# Mutating a minibinder against an OmpA/MotB domain-containing protein

The target was an OmpA/MotB domain-containing protein from Rhodanobacteraceae.

Target sequence: MVIELRGVHFQFDRPRPGQTDINGILDKPIADSVAILKQAADTLKRYPNTEIKIDGYTDSIGSQAYNLKLSERRAEFVKNYLVNHGVAESQIIGTKGYGKLDPVASNATAEGRAQNRRIEFKVENPGQMGQ

Starting minibinder: DEVDESDLEALRAALKEFYEAVFRNPADPRLRREFERALGLYQAARMALEDGDPDPEVLERRVRKLRRLIRRFRRRLAQ

This is the structural model for those sequences.
């Protein structure tokens, strides 16, 4: 089961390696992205036996080598946010950046590129959540 | 001394302006091509700095080309 975190928006080329300041990482208004992340944290806390992998994706703009690193940092940011908001680290069994791979929409349009710039949760034991 | 993180941060800010112009003008393939060229130079410079032992002449040349593209972009917007 895959859950897309549509509506979590990152600033251009953010985060940098080692960057932790949420105001410099998430695109404004930050509150919109934070609401999505808080809802995800609450869901995972409600279902403590659920385990997830966090996968990051970019649109097609830029090099794949660079976008792999950027999307991995974005997945790590999401993991760190969830853990800092009470999700057990054991529930997050991996993070991975995929860069430009596996687009979900056309990269030819601005709307499609926005959809491809996304985070996905891969639910490994969907039990109650996947009913 | 040489090209460093603060130079790349200034260039990132300029590229963000360029990126947003491409989004506002989705039917302009010339603007998109120019942005992609500039982004390629920026990304190469970032990777070189992250790898920890960049050739300073190659890095400076890439940044010089990138600054030239950004100046051209800004002149185009002023027209």
């Amino acid at each position: 089961m895959v859950i897309e975190l549509r509506g979590v928006h990152f600033q251009f080329d953010r985060p940098r390696p080692g960057q932790t300041d949420i105001n410099g990482i998430l695109d404004k208004p930050i509150a919109d992205s934070v609401a999505i992340l808080k809802q995800a944290a609450d869901t995972l806390k409600r279902y403590p036996n659920t385990e997830i992998k966090i996968d990051g994706y970019t649109d097609s703009i830029g090099s794949q080598a660079y976008n792999l690193k950027l999307s991995e940092r974005r997945a790590e940011f999401v993991k760190n946010y969830l853990v800092n908001h009470g999700v057990a680290e054991s529930q997050i069994i991996g993070t991975k950046g995929y860069g430009k791979l596996d687009p979900v929409a056309s990269n030819a349009t601005a709307e499609g590129r926005a959809q491809n710039r996304r985070i996905e949760f891969k639910v490994e034991n969907p039990g109650q959540m996947g009913q | 001394d040489e090209v460093d993180e603060s130079d790349l941060e200034a260039l990132r800010a300029a590229l963000k302006e360029f990126y947003e112009a491409v989004f506002r003008n989705p039917a302009d393939p010339r603007l998109r091509r120019e942005f992609e060229r500039a982004l390629g130079l920026y990304q190469a410079a970032r990777m070189a700095l992250e790898d920890g032992d960049p050739d300073p002449e190659v890095l400076e040349r890439r940044v010089r080309k990138l600054r030239r593209l950004i100046r051209r972009f800004r002149r185009r917007l002023a027209q």

All structures and changes in binding described here were predicted, not measured.

## Trial 1: R32F

R32F left predicted affinity about the same. Binder R32, on helix 2, had sat near the like-charged target R113, whereas phenylalanine packed against target I61. Binder D51 also gained a salt bridge to target K69. These changes looked favorable but brought no clear benefit, so the starting design remained the current lead.

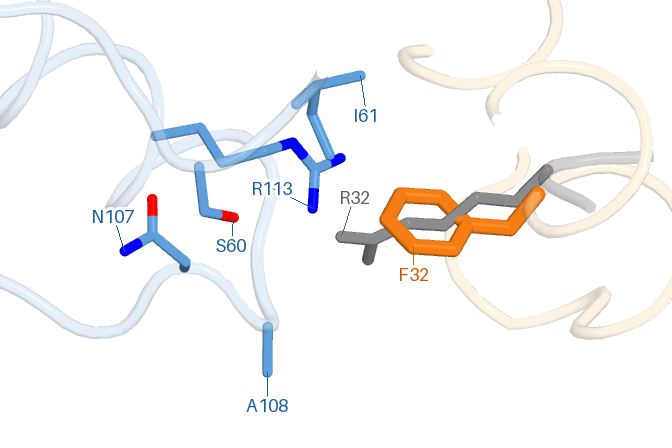
R32F near target I61 and R113, with the old side chain in gray, the new one in orange and target residues in blue. Each close-up shows one of several predicted models, with close polar atoms joined by dashes; some don't hold up in repeat predictions, and the text doesn't count them.

## Trial 2: L15E + D51N

L15E + D51N gave a large predicted loss and was dropped. Binder L15, on helix 1, had packed against target F12, while binder D51 only grazed target K69. The variant could not be placed reliably on the target. Putting a charge against an aromatic ring was the likelier cause, although neither mutation was tested alone.

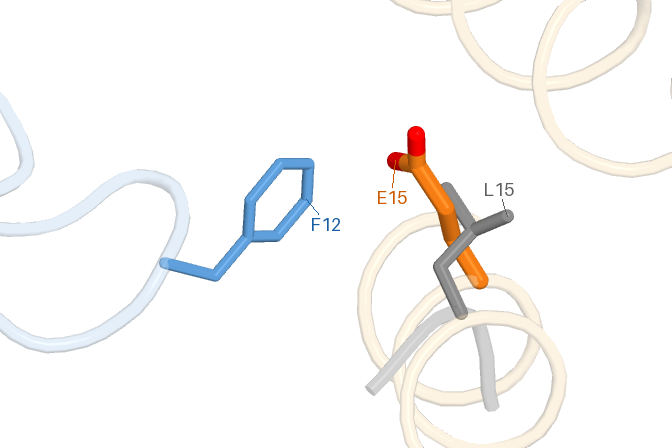
L15E beside target F12.

## Trial 3: D51E

With D51E, predicted affinity was essentially unchanged, and the current lead stood. The longer glutamate made no persistent contact, even though the aspartate had brushed target K69. This part of helix 2 appeared peripheral to the interface.

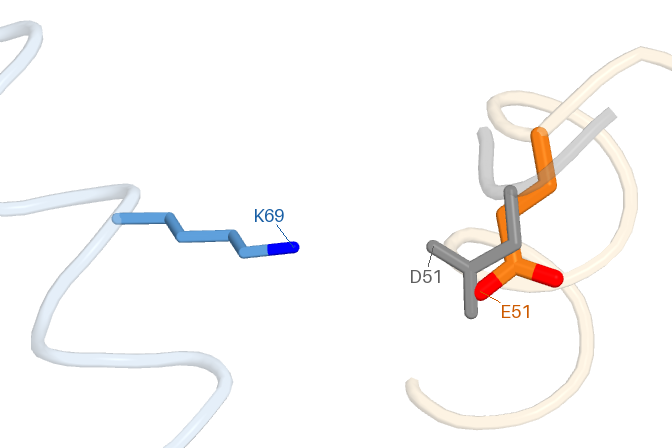
D51E near target K69.

## Trial 4: Y19K

Y19K raised predicted affinity and became the current lead. Like the tyrosine, the lysine on helix 1 packed against target F12, but it also brought a positive charge near target R117. Elsewhere, binder R46 gained a salt bridge to target D13, and binder F35 lost its packing on F12. The new bridge may have helped, though these mixed changes offered no clear explanation.

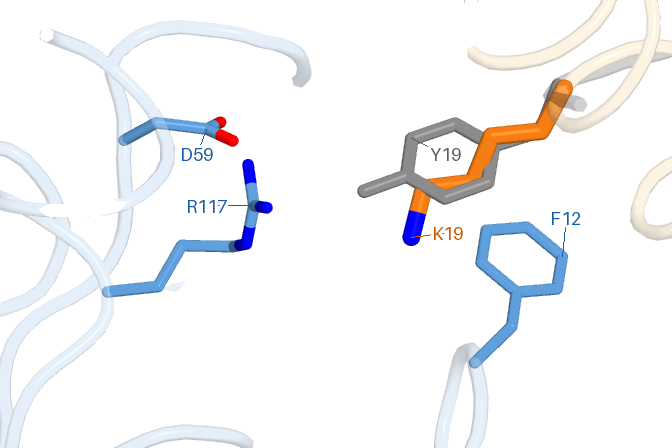
Y19K with target F12, D59 and R117.

## Trial 5: R32F + L39V

R32F + L39V produced a predicted gain, and both mutations were carried forward. Binder F32 packed against target I61 and R113, replacing an arginine that had faced R113 with a like charge. The smaller V39, also on helix 2, kept the leucine's contacts with target F12 and I61.

Binder Q43 gained a hydrogen bond to target N67, while binder K19 and E36 loosened from F12 and I61, respectively. Valine may have let the helix settle differently. However, R32F had been neutral only in a design without K19, so the gain could not be assigned to L39V alone.

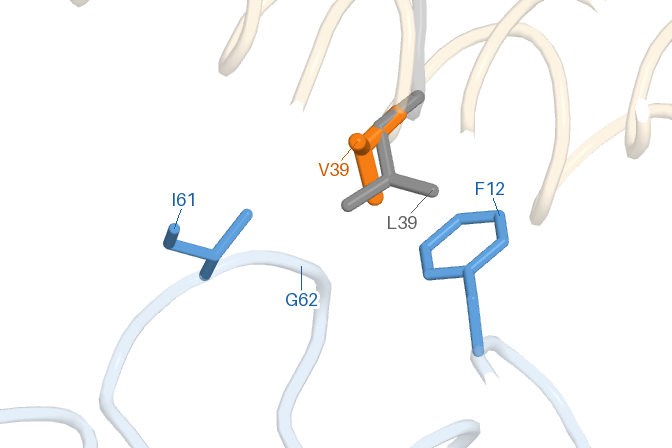
L39V with target F12, I61 and G62.

## Trial 6: P29A + R46W

Predicted affinity was higher with P29A + R46W, which became the current lead. Both positions lay on helix 2, but residue 29 had no lasting target contact before or after. Binder R46 had bridged to target D13 while sitting near the positive target R14 and R16. Tryptophan gave up the bridge and kept the packing against target R16 and Y66.

A broad, uncharged ring plausibly suited this spot because it could cover those side chains without repelling the arginines. P29A might also have contributed by affecting the helix.

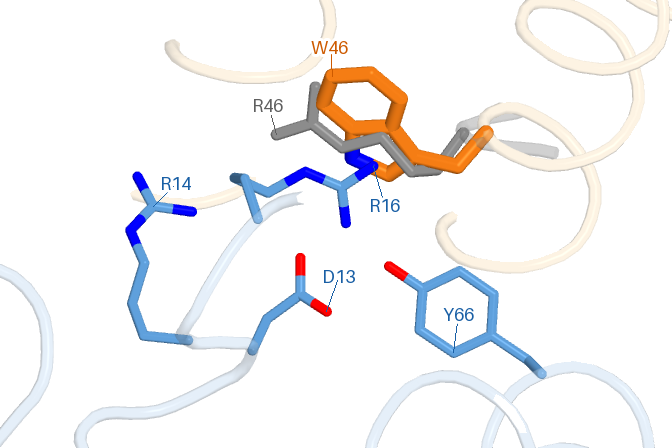
R46W with target D13, R14, R16 and Y66.

## Trial 7: E9P

E9P caused a large predicted loss and was discarded. Binder E9, on helix 1, had formed a salt bridge with target R14, and the variant had no dependable binding pose. Proline removed the negative charge and, lacking a backbone NH, may also have disturbed the helix.

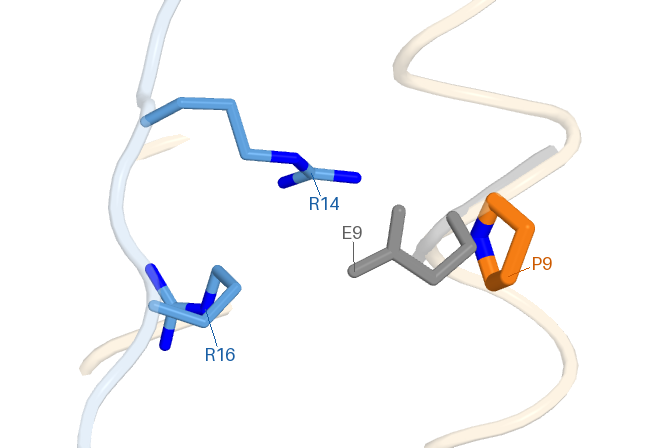
E9P laid onto the earlier design's pose, near target R14 and R16.

## Trial 8: F23Y + L66T

F23Y + L66T made no appreciable difference to predicted affinity, and neither was kept. Binder F23, on helix 1, had no regular target contact, and tyrosine only just reached target A110. Binder position 66, on helix 3, stayed out of the interface as either leucine or threonine.

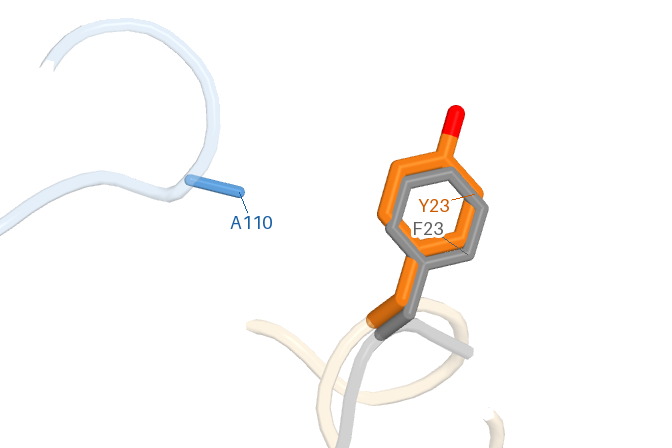
F23Y near target A110.

## Trial 9: V3I

Predicted affinity held level with V3I, leaving the current lead in place. Neither side chain in this loop near the binder's N-terminus engaged the target, so the extra carbon presumably had nothing there to pack against.

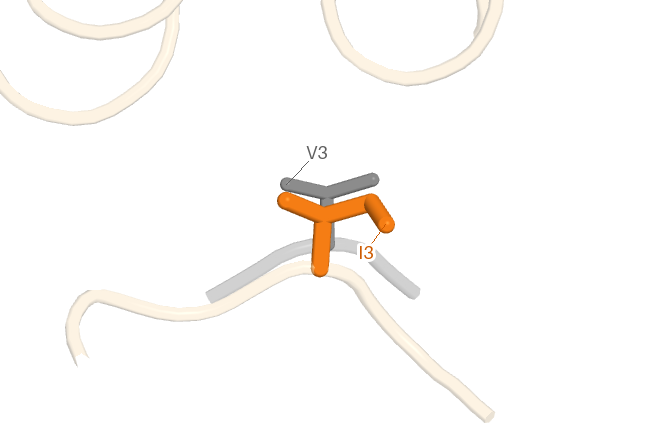
V3I, with no target residue close enough to be drawn.

## Trial 10: A27G

A27G was about neutral for predicted affinity and was not adopted. This binder loop position made no sustained target contact with either residue. Any flexibility added by glycine seemed to matter little.

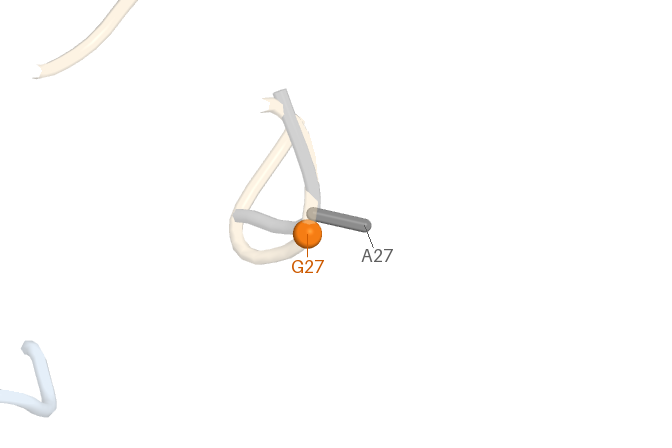
A27G, with no target residue near enough to show.

## Trial 11: E9F

Predicted affinity was much lower with E9F, and it was rejected. Phenylalanine could not reproduce the salt bridge from binder E9 to target R14, and no convincing pose emerged. Because phenylalanine fits a helix far better than proline does, this result pointed to the missing carboxylate as the problem shared with E9P.

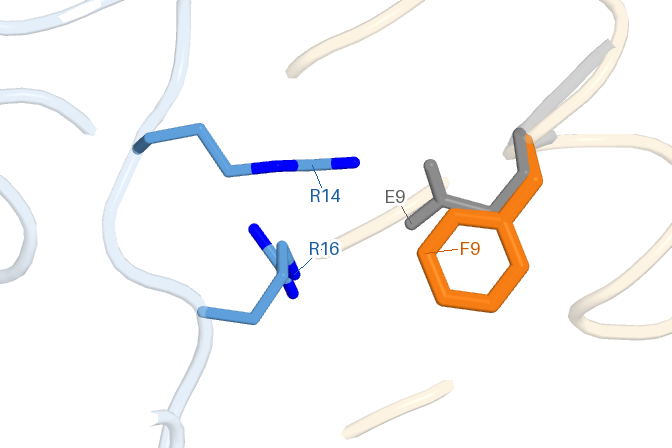
E9F laid onto the earlier design's pose, near target R14 and R16.

## Trial 12: E36Q + E50L

E36Q + E50L led to a large predicted loss, so the current lead was retained. On helix 2, binder Q36 lost the glutamate's faint contact with target I61, and L50 traded a salt bridge with target R16 for packing against target P17.

On helix 1, binder R12 lost its hydrogen bond to target Q11, and both R12 and L15 stopped packing against target F12. A new bridge from binder D51 to target K69 did not make up for this. The E50 bridge may have helped hold the whole binder in position, though its role was not isolated.

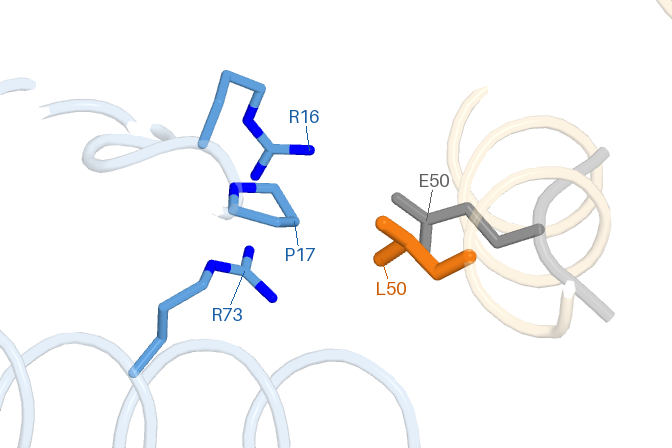
E50L with target R16, P17 and R73.

## Trial 13: R12G + E50K

R12G + E50K sharply lowered predicted affinity and was set aside. Binder R12 had hydrogen-bonded to target Q11 and the backbone of target F12, and packed against F12 and target R14. Glycine removed that side chain, while lysine reversed the charge that binder E50 had offered target R16. Either change could explain why the pose became uncertain.

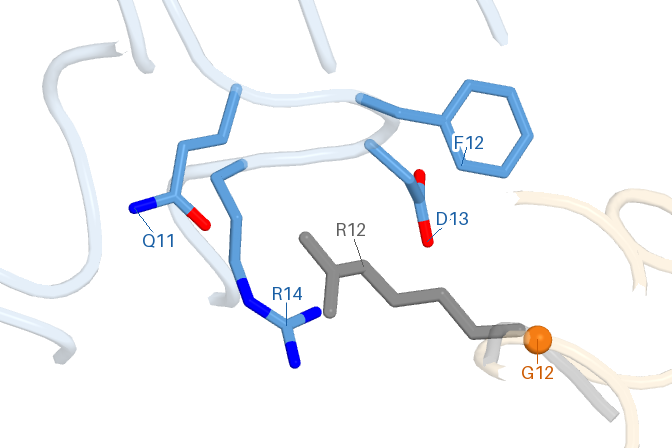
R12G laid onto the earlier design's pose, with target Q11, F12, D13 and R14.

## Trial 14: R12G + K16R

A large predicted loss followed R12G + K16R, and the pair was not kept. Binder G12 made only marginal contact with target F12, without the arginine's hydrogen bonds. At binder position 16, one turn along helix 1, arginine preserved the lysine's packing on F12 but came near the like-charged target R14. Both R12G variants had fared badly, suggesting that R12 mattered, although each carried a second mutation.

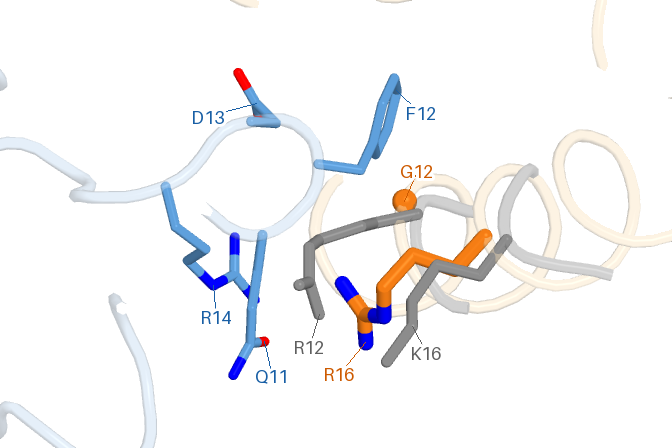
R12G and K16R with target Q11, F12, D13 and R14.

## Trial 15: K19R + Y42D

With K19R + Y42D, predicted affinity fell steeply, and the current lead stayed. Binder K19 had only skimmed target F12, whereas Y42, on helix 2, had packed against and hydrogen-bonded to target D13. No reliable pose was found. Y42D was the stronger suspect, since it replaced a hydrogen-bond donor with a negative charge facing another aspartate.

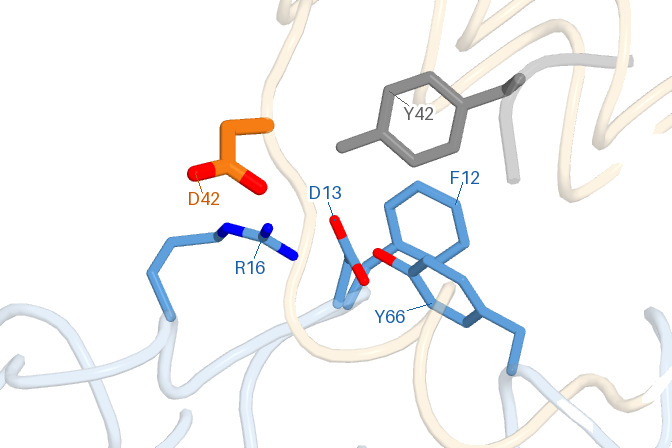
Y42D laid onto the earlier design's pose, with target F12, D13, R16 and Y66.

## Trial 16: F35W + W46D

F35W + W46D was dropped after a large predicted loss. The bulkier binder W35 made only slight contact with target I61, where phenylalanine had packed. Binder D46 formed a salt bridge with target R16 and both hydrogen-bonded to and packed against target Y66, but it sat near the negative target D13.

Binder E50 lost its bridge to R16, and binder Q43 its bond to target N67, while binder E36 and D51 gained contacts with target I61 and K69, respectively. Position 46 lay between opposite target charges, which may explain why both arginine and aspartate designs trailed the tryptophan design. F35W could have shared the blame.

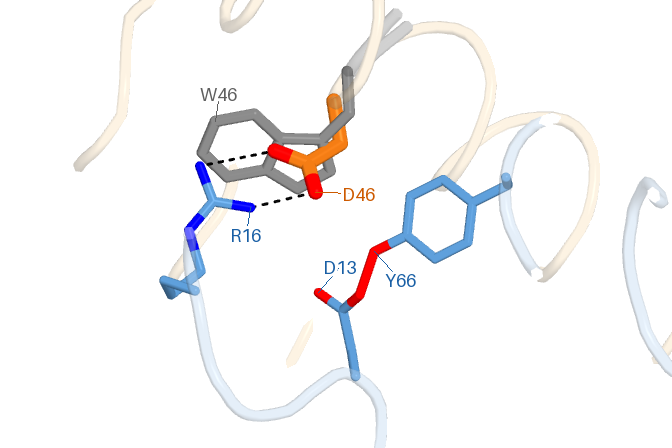
W46D with target D13, R16 and Y66.

## Trial 17: E9L + Q43R

Predicted affinity was far lower for E9L + Q43R, which was discarded. Leucine removed the bridge from binder E9 to target R14. Binder Q43 had packed against target G62 and Y66 and hydrogen-bonded to target N67 and the S63 backbone, a site that might not accommodate arginine. The variant had no trustworthy pose, but the earlier E9 results suggested that E9L alone could account for that.

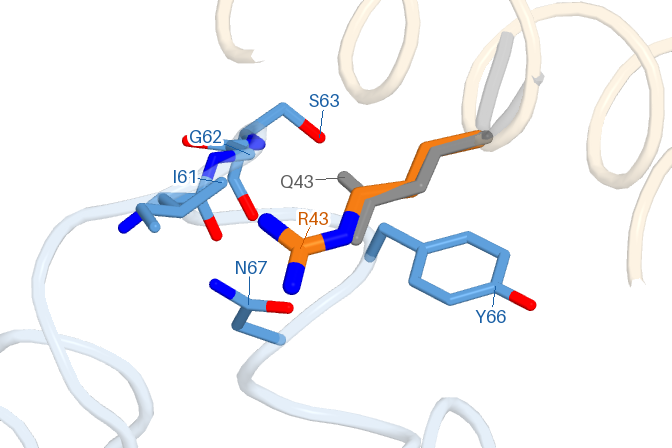
Q43R laid onto the earlier design's pose, with target I61, G62, S63, Y66 and N67.

## Trial 18: E36I + Q43M

E36I + Q43M brought a large predicted loss and was not carried forward. Binder I36 touched target I61 as lightly as the glutamate had. Binder M43 kept the packing against target G62 and Y66 but lost the hydrogen bonds to target S63 and N67. The glutamine's amide therefore seemed important, although a cost from E36I could not be excluded.

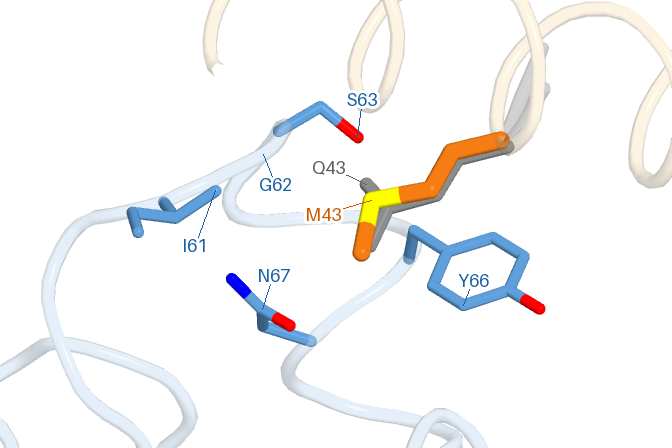
Q43M with target I61, G62, S63, Y66 and N67.

## The final design

The best design came from trial 6 and carried Y19K + P29A + R32F + L39V + R46W. Its predicted affinity was much higher than the starting design's, and its interface was modelled with confidence.

Final sequence: DEVDESDLEALRAALKEFKEAVFRNPADARLFREFERAVGLYQAAWMALEDGDPDPEVLERRVRKLRRLIRRFRRRLAQ

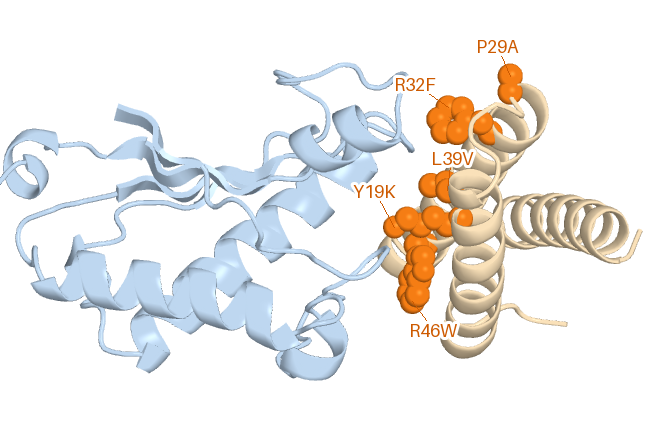
The final complex, with the target in pale blue, the binder in pale orange and side chains that differ from the start as orange spheres.

## What this target wants from a binder

The predictions favored acidic side chains facing the target's loop arginines: binder E9 for R14 and, on less direct evidence, binder E50 for R16. They also favored hydrogen-bonding side chains, with binder R12 at target Q11 and F12, binder Y42 at target D13, and binder Q43 at target S63 and N67.

Nonpolar packing completed the preferred interface. Binder L15, V39 and K16 covered target F12, and binder F32, F35 and V39 met target I61. Binder W46 and M47 lay against target Y66, with W46 also covering target R16. Lysine was preferred to tyrosine at binder position 19, for unclear reasons.

The clearest thing to avoid was losing the E9 carboxylate. Paired mutations also argued against glycine at binder position 12, acids at 15, 42 or 46, and replacing Q43 or E50. The substitutions tried at binder positions 3, 23, 27, 51 and 66, at or beyond the edge of the interface, offered no predicted gain.